Substitutions in a nanobody against a Deinococcus DUF402 protein

The target was a DUF402 domain-containing protein from Deinococcus sp. AJ005, possibly a single domain of it. The site lay across strands and neighbouring loops that mix aromatic and aliphatic side chains with polar and acidic ones.

Target sequence: MNTPLIGMLLGQSLTVMDTGYRWISYIPEGTKHALLVMLDTSGSPLQLYVDVGERTGVGEGGLPWIDDLYLDVTANCAVLPDGRWRVMDTEIIDQDELETALLNGKITQAQFDLAWTEARKIDDALQNNHFEPVEIVRQ

Starting binder, a 116-residue nanobody (VHH): QVQLQESGGGLVQAGGSLRLSCAASGNTSKILFMGWYRQAPGKEREFVAGIVLSRTDYADSVKGRFTISRDNAKNTVYLQMNSLKPEDTAVYYCAAVKPFEDPYYWGQGTQVTVSS

A model of the two together, with the target as the first chain:
């Protein structure tokens, strides 16, 4: 198994000042999503945020990027007594932005459908505790 | 780019109330965090209250007295400050953070003065 690329690929662990929250980004190349994990002061995951996009890649300086398609999947997360993470609740959000983009011609119907297809796959994987990026970030 | 505009500060007697507003403009999609920090004279800036996605959080010193809320349609966050004390006197700053971006966006601040 390859070593997790959490924060080190982005070179970022964003601390929300004086709250103790930290954010870890993981953008696997060649996918249609980017994962953000919000951690509490003990390093336990509080919230997951998955950005849906058309594609991901690596840009100037080796920095990963995502070609955003508006939809996101959010999830609450808790740590079980044995240290495993459990996703609790999920929600697909920002549907209005996606709909507006289609109506205004900023995206095609194919892009609209792709955003929903990917969001539903992510939502399903999160609910079943089988979203691979979460396992990579946990390690 | 996001611009933050605070309003609602002022002078109030101890025990009184104020409501601060912070309106975000510019590229406001996907703002995950909005919140308030404050800085009293001679002190470091400190966290007051924030909203991260669907969760709210408060500094211990303001729990039970301050309430943060967000109107997503207006990209505006509010801080209802009740039972104000002289030690709440500070410049209050609004902050916002988007996913996958660094650094924070900050407003210019609004003065709150609580007289004894």
């Amino acid at each position: 198994m390859n070593t997790p690329l959490i924060g080190m690929l982005l070179g970022q662990s964003l601390t929300v000042m004086d709250t103790g929250y930290r954010w870890i980004s993981y953008i696997p190349e060649g996918t249609k999503h980017a994962l953000l994990v919000m951690l509490d002061t003990s390093g336990s995951p509080l919230q997951l945020y998955v950005d849906v996009g058309e594609r991901t890649g690596v840009g100037e300086g080796g920095l990963p990027w995502i070609d955003d398609l508006y939809l996101d999947v959010t999830a609450n997360c808790a740590v079980l007594p044995d240290g495993r993470w459990r996703v609790m609740d999920t929600e697909i959000i920002d549907q209005d932005e996606l709909e507006t983009a289609l109506l205004n011609g900023k995206i095609t119907q194919a892009q609209f459908d792709l955003a929903w297809t990917e969001a539903r796959k992510i939502d399903d994987a999160l609910q079943n505790n089988h979203f691979e990026p979460v396992e990579i970030v946990r390690q | 780019q996001v611009q933050l505009q605070e309003s609602g500060g002022g002078l109030v007697q101890a025990g009184g109330s104020l409501r601060l507003s912070c309106a975000a403009s510019g590229n406001t999609s996907k703002i995950l965090f909005m919140g308030w920090y404050r800085q009293a004279p001679g002190k470091e800036r400190e966290f007051v209250a924030g909203i991260v996605l669907s969760r709210t959080d408060y500094a211990d010193s303001v729990k039970g007295r301050f309430t943060i809320s967000r109107d997503n349609a207006k990209n505006t966050v509010y801080l209802q400050m009740n039972s104000l004390k002289p030690e709440d006197t500070a410049v209050y700053y609004c902050a916002a953070v988007k996913p996958f971006e660094d650094p924070y966006y900050w407003g210019q601040g609004t003065q709150v003065t609580v007289s004894s």

Residues are numbered sequentially along each chain, not by an antibody scheme. All structures and binding changes were computed, and none was measured.

1. The first candidate carried L53G in the binder's CDR2. The starting design could not be placed reliably on the target, so the leucine's contacts were unknown. Predicted affinity went down, and the starting design was retained. The variant had no dependable placement either, leaving no contacts to explain the loss, although glycine generally removes hydrophobic surface and loosens a loop.

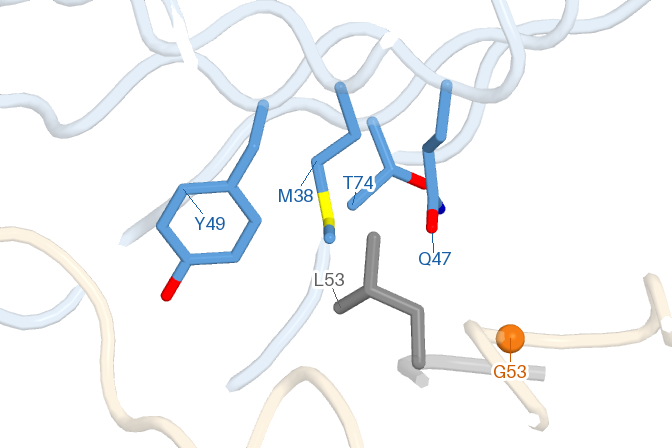
Binder substitution L53G, with the old side chain in gray, the new residue in orange and target residues M38, Q47, Y49 and T74 in blue. Here and below, any dashes link polar atoms that lie close in one sampled model; the text follows the consensus of the predictions, so the two can differ.

2. L32Y exchanged a CDR1 leucine, also without known contacts, for a larger aromatic residue. This variant was predicted to bind less tightly than the starting design and was set aside. Its position on the target remained uncertain, so a poor fit of the ring was only a guess.

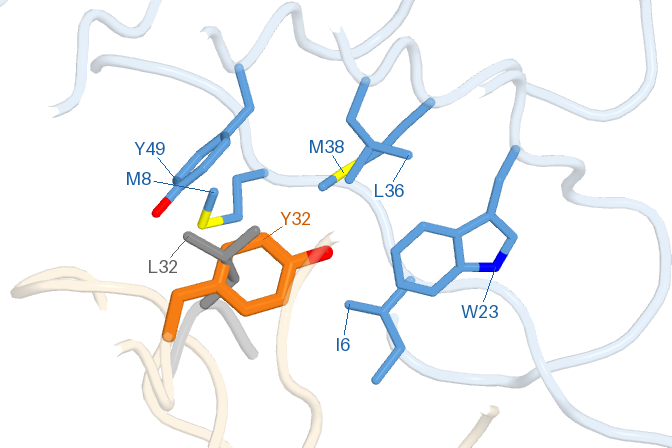
Binder substitution L32Y with target residues W23, L36, M38 and Y49.

3. P99A replaced a CDR3 proline whose partners were likewise unknown. Its computed effect on binding was favorable, and it became the best design so far. The nanobody now had a well-defined placement, with its A99 against target Y49 and its F100 among largely hydrophobic strand residues. Removing the proline's backbone constraint may have let CDR3 settle onto this surface.

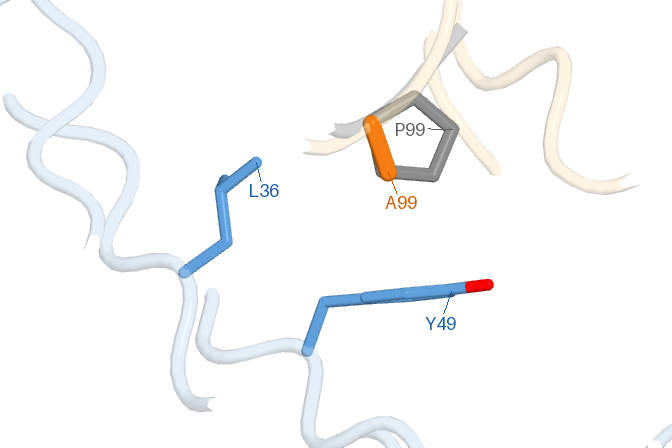
Binder substitution P99A with target residues L36 and Y49.

4. K30H and Y104W were made together on the P99A design. In CDR1, K30 had formed salt bridges with target D51, D68 and D72 and a hydrogen bond to the backbone of target Y70. In CDR3, Y104 had rested on target L14 and hydrogen-bonded to the backbone of target T15. According to the prediction, the variant bound worse than the best design so far, and it was dropped. No reliable complex emerged. Histidine, shorter than lysine and mostly uncharged, probably suited the acidic cluster poorly, but the tryptophan could also have contributed.

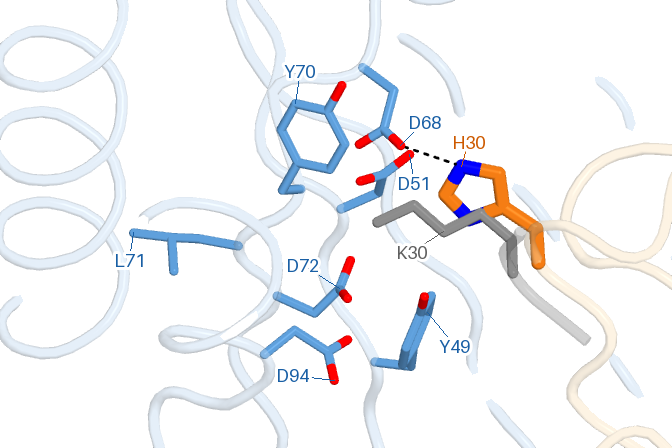
Binder substitution K30H with target residues D51, D68, Y70 and D72.

5. The next candidate combined F33I and Y104S. The CDR1 phenylalanine had lain against target L14 and W23, while the tyrosine had contacted target L14 and the T15 backbone. The pair was expected to weaken binding and was not kept. The variant could not be positioned with confidence. Both substitutions removed an aromatic ring, so lost packing around target L14 was a plausible cause, though their effects could not be separated.

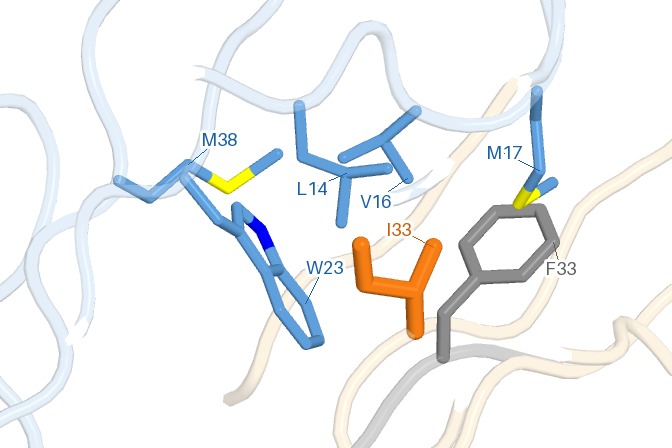
Binder substitution F33I with target residues L14, V16, M17 and W23.

6. D102A removed a CDR3 carboxylate that had hydrogen-bonded to target Q12. Carrying it, the modelled complex appeared about as stable as that of the best design so far, which remained the P99A design. The alanine only grazed target L14. Hydrogen bonds from binder Y37 to the target T15 backbone and from the binder E101 backbone to target Q12 also disappeared. These polar contacts seemed to add little overall, perhaps because water could satisfy the same groups.

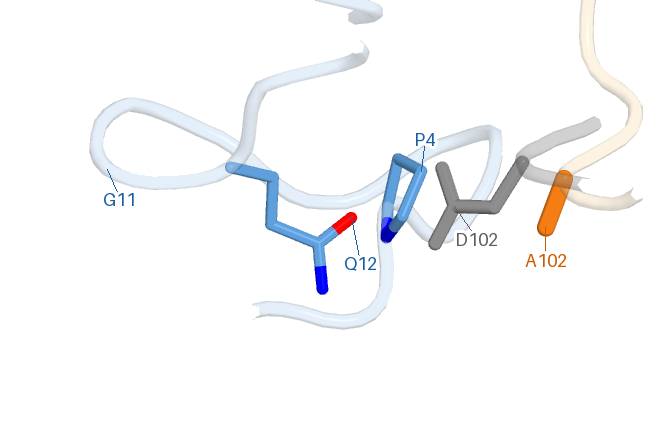
Binder substitution D102A with target residues P4, G11 and Q12.

7. S54A in CDR2 was paired with F100N in CDR3. The serine had only brushed target Q47, whereas the phenylalanine had nestled among target S25, I27, A34, L35, L36, Y49 and D51. Predicted affinity fell sharply, and both substitutions were discarded. No trustworthy binding arrangement remained. A small polar amide would fill the phenylalanine's mostly nonpolar seat poorly, which made F100N the likelier cause, although it was not tested alone.

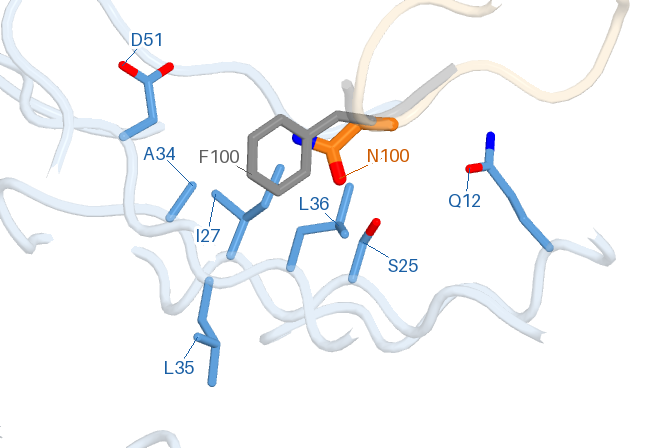
Binder substitution F100N, laid onto the earlier design's pose, with target residues S25, I27, A34, L35, L36 and D51.

8. F100Y and D102W changed the same phenylalanine, seated on the target's strands, and the aspartate that had bonded to target Q12. This variant was predicted to bind far less tightly than the best design so far and was rejected. Its contacts could not be established. Burying a tyrosine hydroxyl without a partner may have been costly, the bulky tryptophan may have disturbed CDR3, or both.

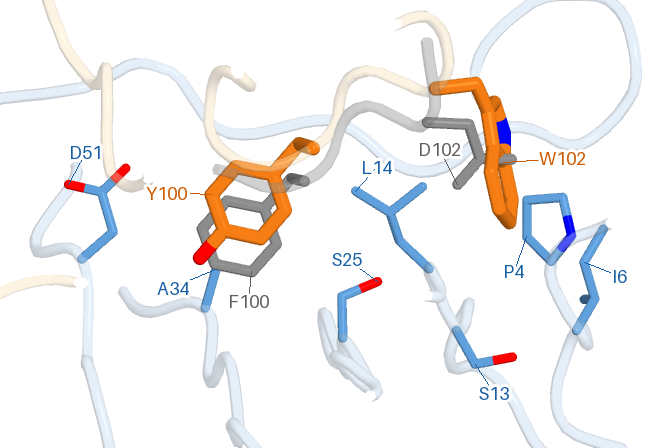
Binder substitutions F100Y and D102W with target residues P4, L14, S25, A34 and D51.

9. E101D and Y104W both lay in CDR3. The glutamate had hydrogen-bonded to target Q12 through its backbone, and the tyrosine had met target L14 and T15. When the pair was evaluated, the computed effect on binding was unfavorable, so neither was carried forward. The binder again lost its defined placement. Both candidates containing Y104W had fared worse, hinting that the larger ring fitted poorly against the target's loop, but each had carried another change.

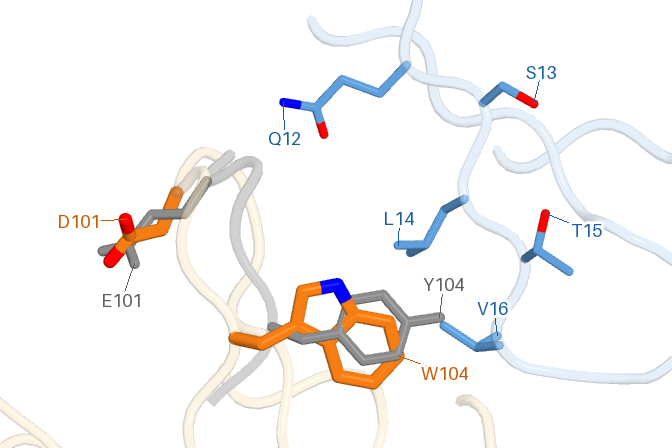
Binder substitutions Y104W and E101D with target residues Q12, L14, T15 and V16.

10. K30R, F100Y and Y104F each stayed within a chemical class. The original residues had engaged, respectively, the target's aspartate cluster, its strand surface around L36, and its loop at L14 and T15. The prediction had this variant binding far worse than the best design so far, and the P99A design stood. There was no dependable complex to inspect and no way to single out one substitution. Preserving charge and aromaticity was apparently not enough, suggesting that exact shape or hydrogen bonding mattered at one or more of these positions.

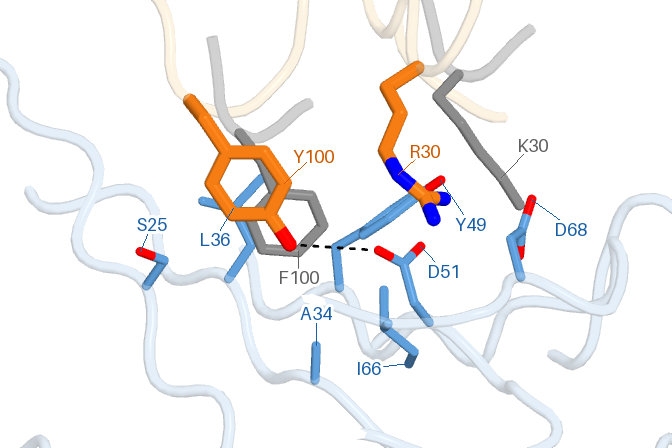
Binder substitutions F100Y and K30R with target residues S25, L36, Y49, D51 and D68.

11. S54N and D102T replaced the serine that had skimmed target Q47 and the aspartate bonded to target Q12. Together they were expected to improve binding, and both joined P99A in the best design so far. Binder N54 now hydrogen-bonded to target Q47, while binder T102 made only marginal contact with target Q12. The longer amide plausibly reached a partner that serine could not. The neutral result for D102A fitted that reading, without excluding a contribution from threonine.

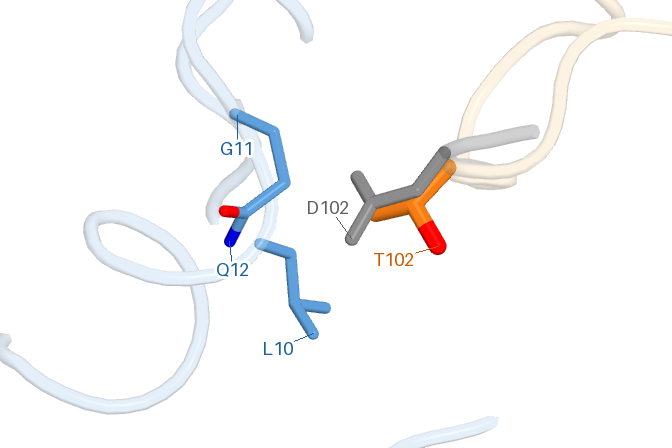
Binder substitution D102T with target residues L10, G11 and Q12.

12. F33W and L53Q were made on this updated design, in which binder F33 had packed against target V16 and W23, and binder L53 against target M38, Q47, Y49 and T74. With both substitutions, the modelled complex appeared far less stable, and neither was kept. The variant had no reliable placement. Tryptophan may have crowded target W23, and glutamine may have been too polar for the surface that leucine had covered.

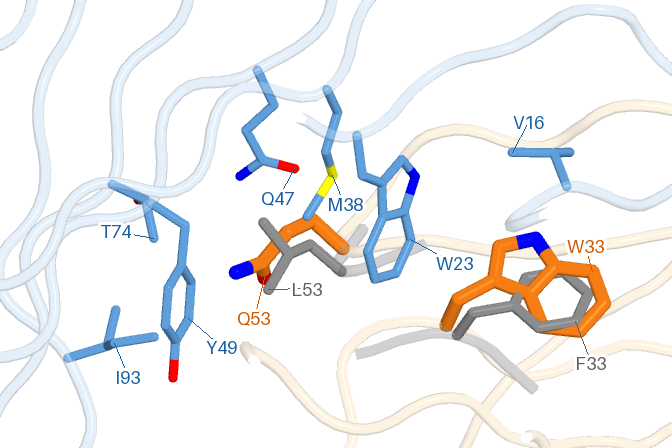
Binder substitutions L53Q and F33W with target residues V16, W23, M38, Q47, Y49 and T74.

13. D57N in CDR2 was combined with P103E in CDR3. The aspartate had leaned on target M17, and the proline had made no consistent target contact. Predicted affinity went up, making this the best design so far. Binder N57 kept the M17 contact and added a hydrogen bond to target Y21, while binder E103 found no steady partner. Elsewhere, binder F33 gained packing on target M17, framework Y37 bonded to that methionine's backbone, and framework F47 moved from target V16 to D18. Binder L53 lost contact with target M38. A neutral residue may have sat more comfortably by the target loop bearing D18, although an indirect effect of P103E was also possible.

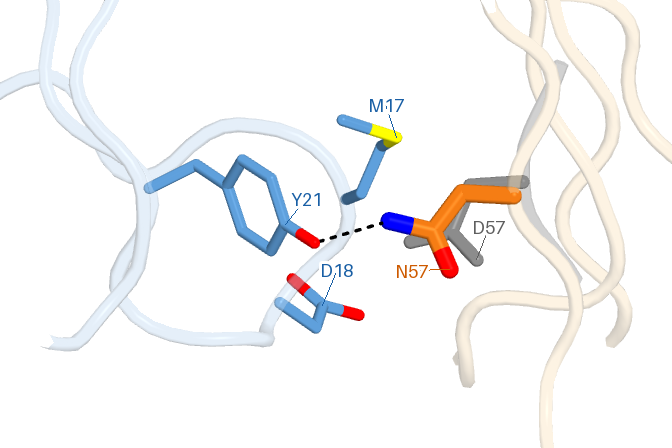
Binder substitution D57N with target residues M17, D18 and Y21.

14. V52Q, N57H and T102P came together. The CDR2 valine had touched target W23, the asparagine had contacted target M17 and Y21, and the threonine had by now packed against target Q12. The variant was predicted to bind more tightly than the best design so far and replaced it. Binder Q52 lay along target M17, W23 and M38, hydrogen-bonded to W23 and Q47, and also reached Q47 through its backbone. Binder H57 packed against target M17 and Y21, binder P102 lightly touched target L14, and binder L53 regained target M38. Glutamine's combination of reach and a polar tip offered the most visible explanation, but its share of the gain was not isolated.

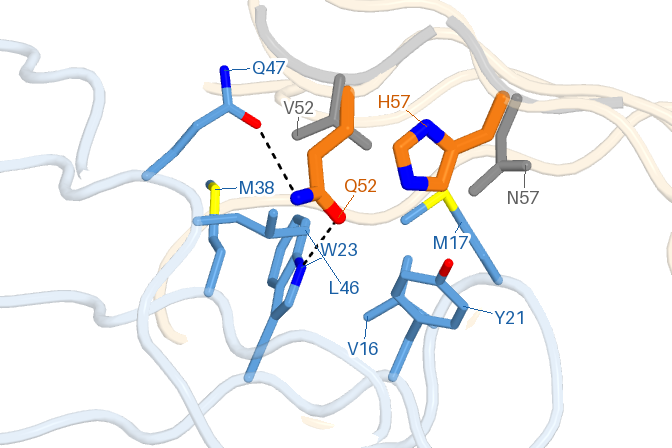
Binder substitutions V52Q and N57H with target residues M17, Y21, W23, M38 and Q47.

15. L53F enlarged the CDR2 leucine that had rested on target M38, Q47 and T74. Its computed effect on binding was strongly unfavorable, and leucine was retained. The phenylalanine kept those partners and added target Y49, but the nanobody shifted: its L32 lost target M38 and Y49, and its F33 lost target M17. The ring probably made room for itself at the expense of CDR1 packing.

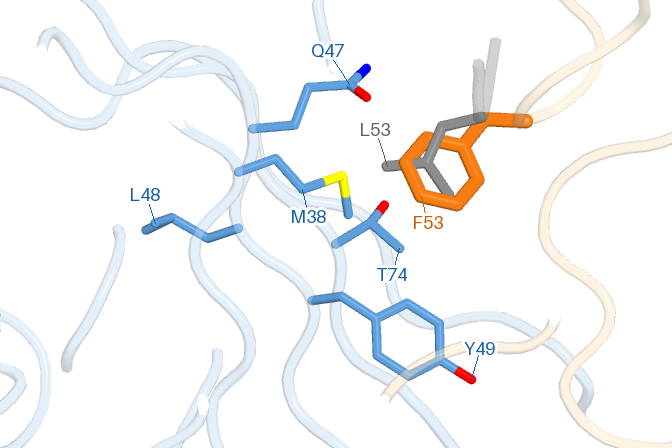
Binder substitution L53F with target residues M38, Q47, Y49 and T74.

The best design overall was candidate 14, which differed from the start by V52Q, S54N, D57H, P99A, D102P and P103E. It was predicted to bind far better than the starting design and had a confidently modelled interface.

Final sequence: QVQLQESGGGLVQAGGSLRLSCAASGNTSKILFMGWYRQAPGKEREFVAGIQLNRTHYADSVKGRFTISRDNAKNTVYLQMNSLKPEDTAVYYCAAVKAFEPEYYWGQGTQVTVSS

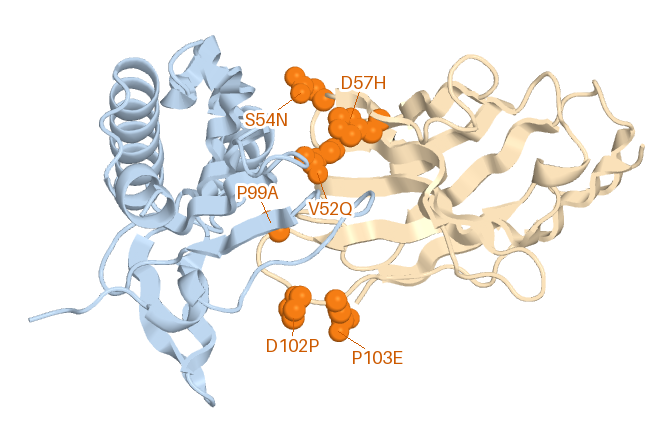
The whole final complex, with the target in pale blue, the binder in pale orange and side chains that differ from the start as orange spheres.

Against this target, the predictions favored a closely fitted hydrophobic centre: binder F100 on the strands around target L36, a small A99 against target Y49, and binder L32, F33, L53 and V97 over the surface around target W23 and M38. Binder K30 supplied positive charge to target D51, D68 and D72. Neutral amides at binder positions 52 and 54 hydrogen-bonded to target Q47, binder H57 covered target M17 and Y21, and binder Y37 and Y104 bonded to the target's backbone from T15 to M17. Binder position 102 accepted several small residues.

The predictions argued against proline at binder position 99, tyrosine at 32, and either glycine or phenylalanine at 53, where a medium aliphatic side chain did best. Replacing binder K30, F33, F100 or Y104, even conservatively, also looked best avoided, though that evidence came only from combined substitutions.